Side-chain swaps in a nanobody against a shrimp hemicentin-2-like protein

Target, putative hemicentin-2-like protein from Penaeus vannamei (possibly one domain of it): MNLPLSPAVPMSSAYGVSGAPGKLPCVVIQRQLRDTPVLVLWYKDGARLPFFTLDLRESGDKKEFVDHDVRGRVRSDISGSFLAFDPLVGSDTGIYKCRVDFENSPTLAALVNLTVYGKEAVVVVDA

Starting nanobody, numbered sequentially rather than by an antibody scheme: EVQLVESGGGVVQPGGSLRLSCVASRISYEYYFMAWYRQTPGNQRDWLATIYSDGSTSYADSVKGRFTVSRDNAKNTVYLQMNSLRPEDTALYYCRDLAEDYWGQGTLVTVSS

The two are predicted to dock like this:
């Protein structure tokens, strides 16, 4: 798989187990503590359209849009710092991008490489 | 790739109205996350309004009640209806494809007597 060619886009890893909850951090939000995110978009595997949108720009109201395929098991925290899956499934494995508009700072993006293991992968233990 | 073209800008008196259009080059889109921004010289682009894929909208406080964003899916066009225009609305107006993060080239609106 080809990753973005931009050296300015940070990449992190996340791991989970199928059937368990998991979180994907949007590291640009967690590291940009001096500014407020106002739009957070999540994409999977280079998709052109986001599967999750959090828009905080309208005063006193937030808008959350979730693709049909993940509705009911994906949500964000109140500030947009994480995307939470409950539960994770094996097909969630992939490369995710969060793209964030800030109140005062330029738009930034980060990548998360999520690997979801099957339950069988963690059971094979011999005494 | 999406190419965006804004139009409908011009010179209008205070209290007047204009309708801006944004035409997207890719006519097969079924989902639009589209927004309008404006920019005055020396400043950042300011968000004004968004129309989401389900047709719902949101607005900046500075334009709420005066501006209306809408979409005609058959024409692959997004509109910004601007009413009760004021001199401080003078700016270069841009549409943006929020999903793919493309910007148009802008259309100039001047509100002057």
């Amino acid at each position: 798989m080809n990753l973005p060619l931009s050296p300015a886009v940070p990449m992190s890893s996340a791991y989970g187990v199928s059937g368990a909850p998991g979180k994907l951090p949007c590291v640009v939000i967690q590291r940009q503590l001096r500014d407020t995110p106002v739009l957070v978009l999540w994409y999977k595997d280079g998709a052109r359209l986001p599967f999750f949108t959090l828009d905080l720009r309208e005063s006193g109201d937030k808008k959350e849009f979730v693709d049909h395929d993940v509705r009911g098991r994906v949500r964000s925290d109140i500030s947009g710092s994480f995307l939470a899956f409950d539960p994770l499934v094996g097909s969630d494995t992939g490369i995710y991008k969060c793209r964030v508009d800030f109140e005062n700072s330029p738009t930034l993006a980060a990548l998360v490489n999520l690997t979801v293991y099957g339950k069988e992968a963690v059971v094979v233990v011999d005494a | 790739e999406v190419q965006l073209v804004e139009s409908g800008g011009g010179v209008v008196q205070p209290g007047g109205s204009l309708r801006l259009s944004c035409v997207a080059s890719r006519i097969s889109y079924e989902y639009y996350f589209m927004a309008w921004y404006r920019q005055t010289p020396g400043n950042q682009r300011d968000w004004l309004a968004t129309i989401y894929s389900d047709g719902s909208t949101s607005y900046a406080d500075s334009v709420k009640g005066r501006f209306t964003v809408s979409r005609d899916n058959a024409k692959n066009t997004v509109y910004l209806q601007m009413n009760s225009l004021r001199p401080e609305d003078t700016a270069l107006y841009y549409c943006r494809d929020l999903a793919e993060d493309y910007w148009g080239q802008g259309t100039l609106v001047t509100v002057s007597s």

All structures and binding outcomes here are computer predictions, not measurements.

1. D101N left predicted binding about the same. This CDR3 residue rested against the target's R99 as either acid or amide, so its charge seemed dispensable in the starting design. Elsewhere, the binder's Q44 gained a hydrogen bond to the backbone of target N104, while its F33, Y37 and S58 lost contacts. The starting design remained the parent.

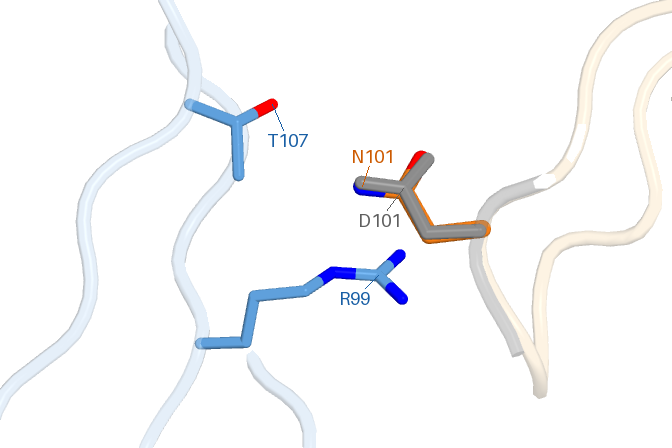
D101N beside target R99 and T107, with the old side chain in gray, the new one in orange and target residues in blue. These views use one predicted model apiece and draw its polar contacts as dashes; a bond that most other predictions lack is treated as absent in the text.

2. F33L was predicted to bind much more tightly. In CDR1, the phenylalanine had leaned on the target's P50, whereas the leucine settled against its L41. A smaller, branched hydrocarbon probably fitted this nonpolar spot on the target's strands better than a flat ring did. This mutant became the parent.

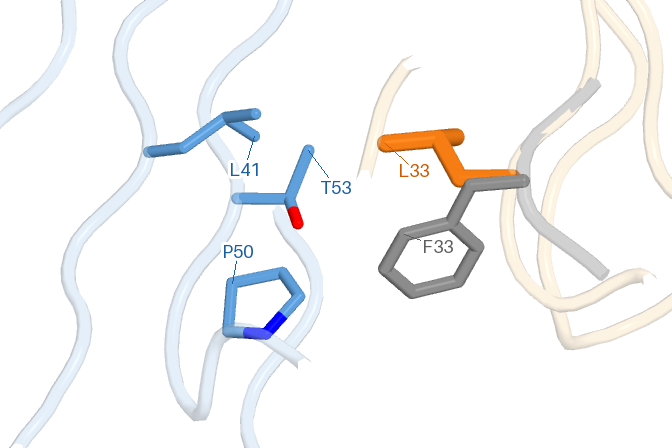
F33L with target L41, P50 and T53.

3. L98M was expected to reduce affinity sharply. Like leucine, methionine at this CDR3 position touched the target's L39 and made a backbone hydrogen bond to its R99. The contacts therefore did not explain the drop, and the parent was kept.

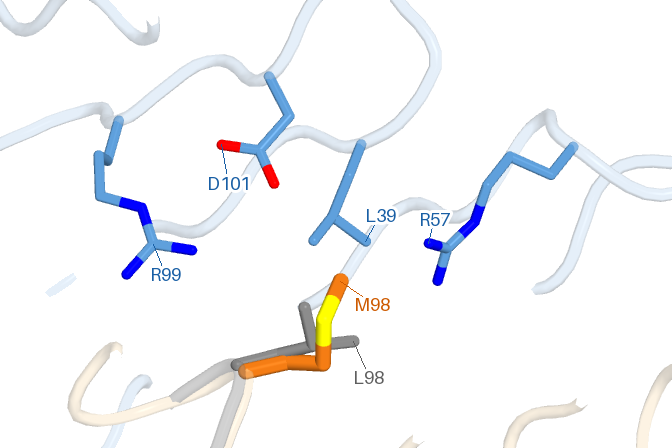
L98M with target L39, R57, R99 and D101.

4. L98E was predicted to strengthen binding. Glutamate preserved the contact with target L39 and the backbone bond to R99, and added a salt bridge to target R57. That pairing apparently outweighed the cost of sitting near the target's negatively charged D101. The binder's framework residues W47 and K64 also came to rest against target E58. The swap was carried forward, making F33L+L98E the parent.

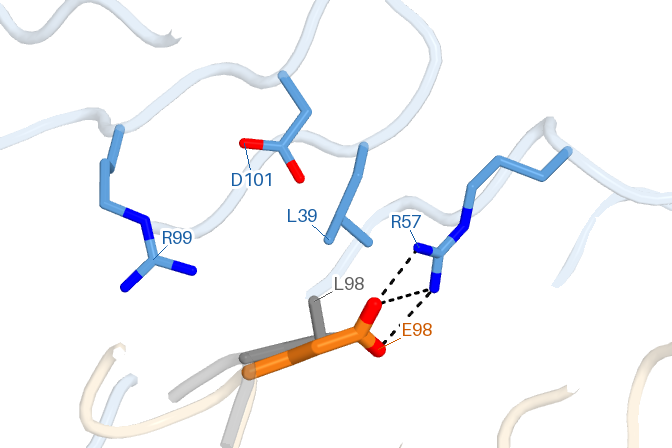
L98E with target L39, R57, R99 and D101.

5. T50V made no real difference to predicted affinity. The CDR2 threonine had hydrogen-bonded to the target's R57, while valine, similar in shape but lacking the hydroxyl, only grazed target D55 and R57. The bond may have mattered little because the binder's Y37 and E98 also engaged that arginine. The parent kept its threonine.

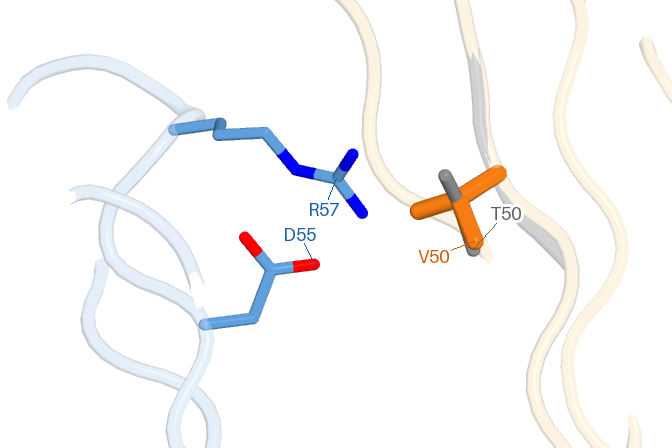
T50V with target D55 and R57.

6. R96K was a poorer predicted binder. Lysine at this CDR3 position retained the salt bridge to the target's D101 and stayed near its R99, and it even escaped the like-charge encounter with target R57. Over in CDR2, however, the binder's T57 and S58 lost their hydrogen bonds to target K63, and S58 also lost its bond to E58. Arginine's broad guanidinium group may have set the binder's position in a way that charge alone could not. The swap was dropped.

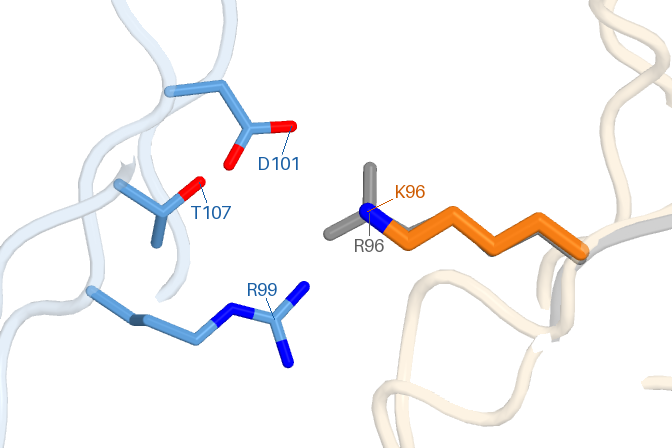
R96K with target R99, D101 and T107.

7. With L33I, predicted binding held roughly steady. The parent's leucine lay against target L41 and T53, and isoleucine kept T53 while trading L41 for F65. The binder's Y32 also reached target F65, and its S56 gained a hydrogen bond to target K63 as its T57 lost one. Either branching pattern seemed acceptable in an aliphatic side chain of this size. The parent stayed as it was.

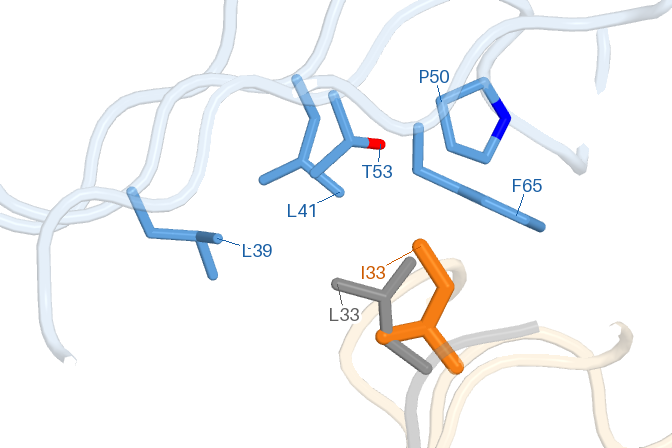
L33I with target L39, L41, P50, T53 and F65.

8. Y31F was predicted to bind about as tightly as the parent. The CDR1 tyrosine had lain across target P50, F51, F52 and T53, hydrogen-bonding to the T53 side chain and to the backbones of T53 and F65. Phenylalanine made no lasting contact with the target at all. The contacts did not explain why so large a loss cost so little, which was reason to be cautious about the tyrosine's apparent importance. Y31 was retained.

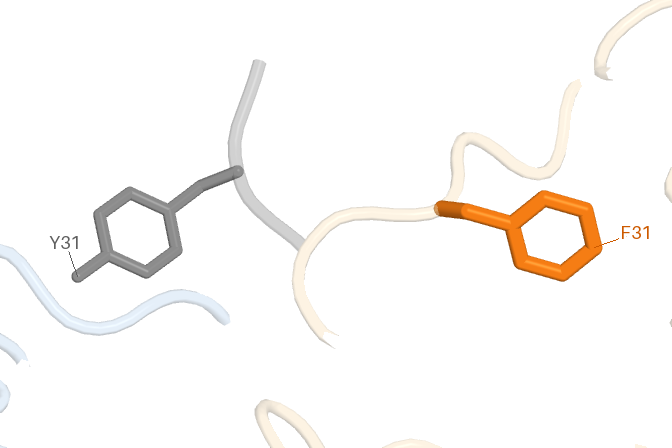
Y31F with the old binder laid onto the new pose, where no target residue is close enough to be drawn.

9. L33N was predicted to weaken binding severely. Where leucine had nestled against target L41 and T53, the asparagine mutant could not be placed on the target with confidence, so there were no new contacts to interpret. Asparagine is close to leucine in size, which suggested that the trouble lay in bringing a polar amide to a largely nonpolar patch. The parent was unchanged.

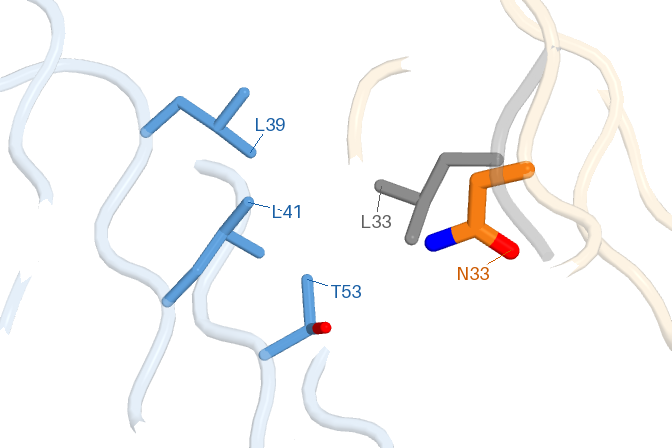
L33N laid onto the parent's pose, with target L39, L41 and T53.

10. T50Y was a far poorer predicted binder. Tyrosine still hydrogen-bonded to target R57 and additionally reached L39, but the nanobody shifted on the target. The binder's E30 and Y32 found new contacts, while its L33 left target L41, its W47 left E58, and its Y52 lost the hydrogen bond to D55. Since valine had been tolerated here, the ring's bulk was the likely problem. This mutant was set aside.

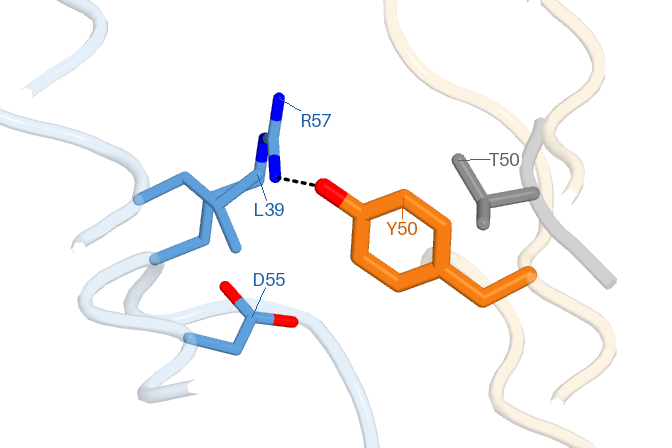
T50Y with target L39, D55 and R57.

11. For L33K, the expected affinity was greatly reduced. Leucine's fit against target L41 and T53 gave way to a complex with no reliable binding arrangement. Burying a charged amine against a hydrophobic surface is costly, and that reading agreed with the earlier results at this position, where isoleucine was accepted and asparagine was not. Leucine stayed in the parent.

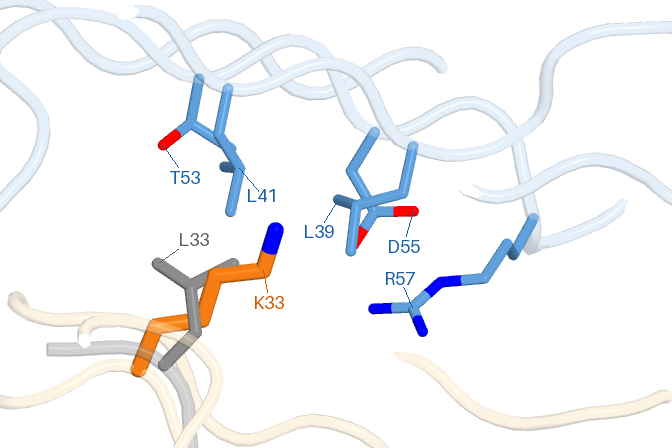
L33K laid onto the parent's pose, with target L39, L41, T53, D55 and R57.

12. S58Y was predicted to bind much more weakly. The small CDR2 serine had touched target E58 and hydrogen-bonded to both E58 and K63. Tyrosine spread over E58, K63 and F65 without making those bonds. Meanwhile the binder's Y52 no longer lay against target D55 and K63, and its L33 lost L41. The new ring probably crowded a surface that Y52 already occupied, and the swap was not kept.

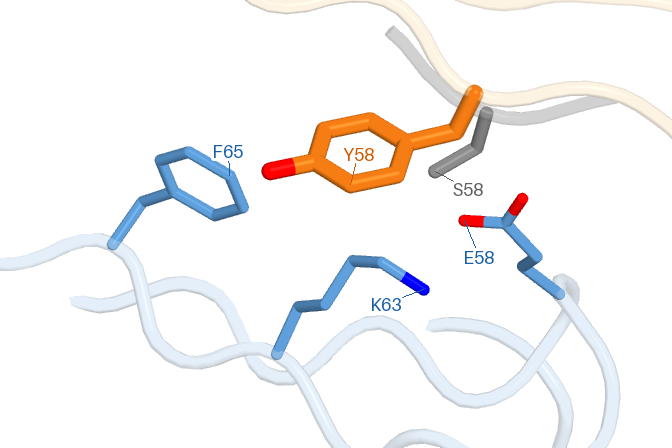
S58Y with target E58, K63 and F65.

13. R96Y was expected to cut affinity steeply. The salt bridge to target D101 disappeared, and tyrosine only brushed that residue and R99. The binder moved, with its L33 parting from target L41 and its W47 and K64 no longer resting on E58. Taken with the milder loss for lysine, this suggested that a positive charge mattered here and that arginine presented it best. The parent kept R96.

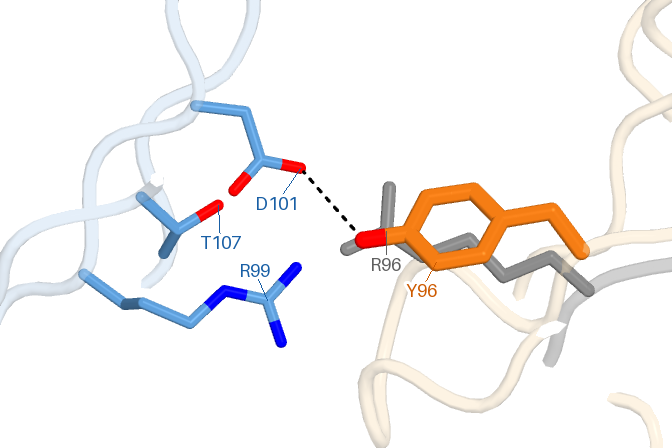
R96Y with target R99, D101 and T107.

14. S56Y was predicted to weaken binding. Serine at this CDR2 position had only skimmed target K63 and F65, and tyrosine made fuller contact with K63. In exchange, the binder lost the backbone hydrogen bond from T57 to target K63, the bond from S58 to target E58, and the contact between L33 and target L41. The added bulk seemed to disturb more than it contributed, so the parent stood.

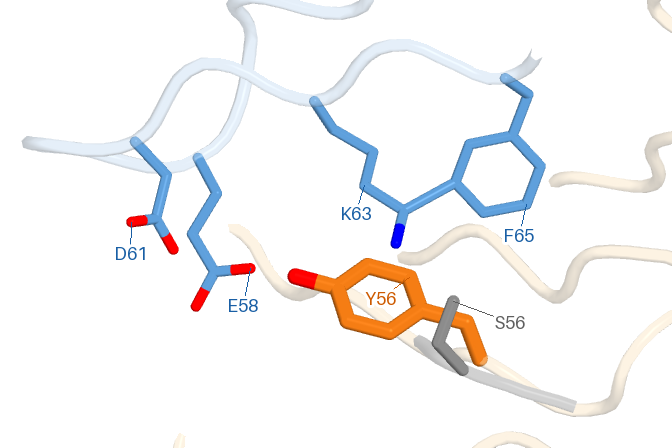
S56Y with target E58, D61, K63 and F65.

15. E98H gave a much poorer predicted binder. Histidine held on to target L39 and the backbone bond to R99, and replaced the like-charge pairing with target D101 by a hydrogen bond. But the salt bridge to target R57 was gone, as were the binder's T50 bond to R57, its L33 contact with L41 and its W47 contact with E58. New contacts from binder E30, Q44 and Y59 did not compensate. Pairing with the arginine appeared to be worth more than accommodating the aspartate, although the lost bridge could not be the whole story, since leucine had also lacked it. Glutamate was retained.

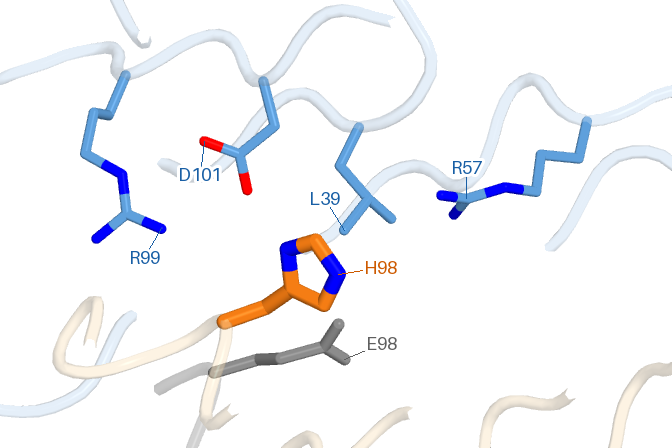
E98H with target L39, R57, R99 and D101.

16. S28R left the expected affinity essentially unchanged. Neither serine nor arginine at this CDR1 position made persistent contact with the target, so the added charge had no evident partner. The binder's S58 lost its hydrogen bonds to target E58 and K63 without a clear penalty, a sign that those bonds alone did not account for the earlier losses. The swap was not adopted.

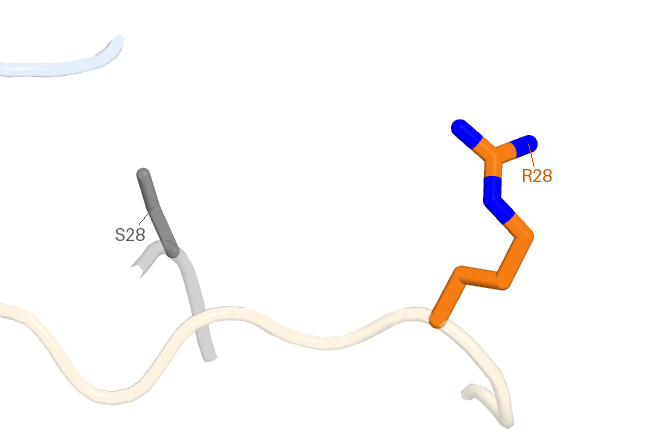
S28R with the old binder laid onto the new pose, where no target residue is close enough to be drawn.

The best design overall was F33L+L98E, which had a confidently modelled interface and was predicted to bind far more tightly than the starting nanobody.

Final sequence: EVQLVESGGGVVQPGGSLRLSCVASRISYEYYLMAWYRQTPGNQRDWLATIYSDGSTSYADSVKGRFTVSRDNAKNTVYLQMNSLRPEDTALYYCRDEAEDYWGQGTLVTVSS

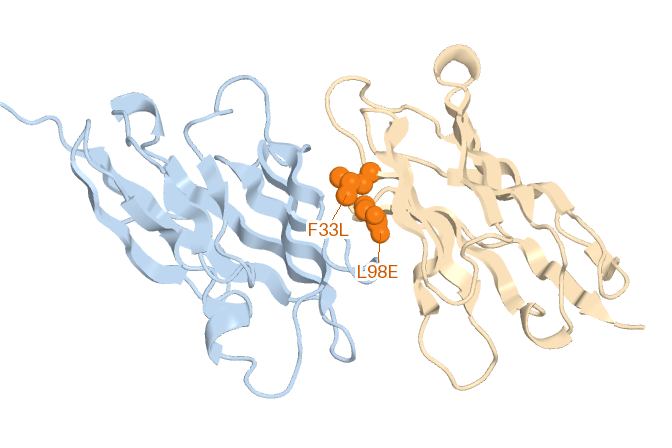
The whole final complex, with the target in pale blue, the binder in pale orange and the swapped side chains L33 and E98 as orange spheres.

For this target, the predictions favored a medium-sized, branched hydrophobic side chain at binder position 33, facing the patch around target L41 and T53. Leucine and isoleucine both served, phenylalanine was much poorer, and asparagine and lysine were strongly disfavored. In CDR3 they favored complementary charges: glutamate at 98 to meet target R57, and arginine at 96 to meet target D101. Methionine or histidine at 98 and tyrosine at 96 carried large predicted costs, and even lysine at 96 fell short.

In CDR2, the predictions favored small residues around the binder's Y52, which lay against target D55, K63 and F65. That meant threonine or valine at 50 and serine at 56 and 58, with tyrosine best avoided at all three. The binder's Y37, W47, K64, A99 and E100 also contacted the target, but like Y52 they were never varied, so their needs remain open. Positions 28, 31 and 101 each tolerated the one swap tried. Overall, the predictions favored a snug aliphatic fit and well-placed charges over extra bulk, which repeatedly gained a local contact while the binder's L33 lost its hold on target L41.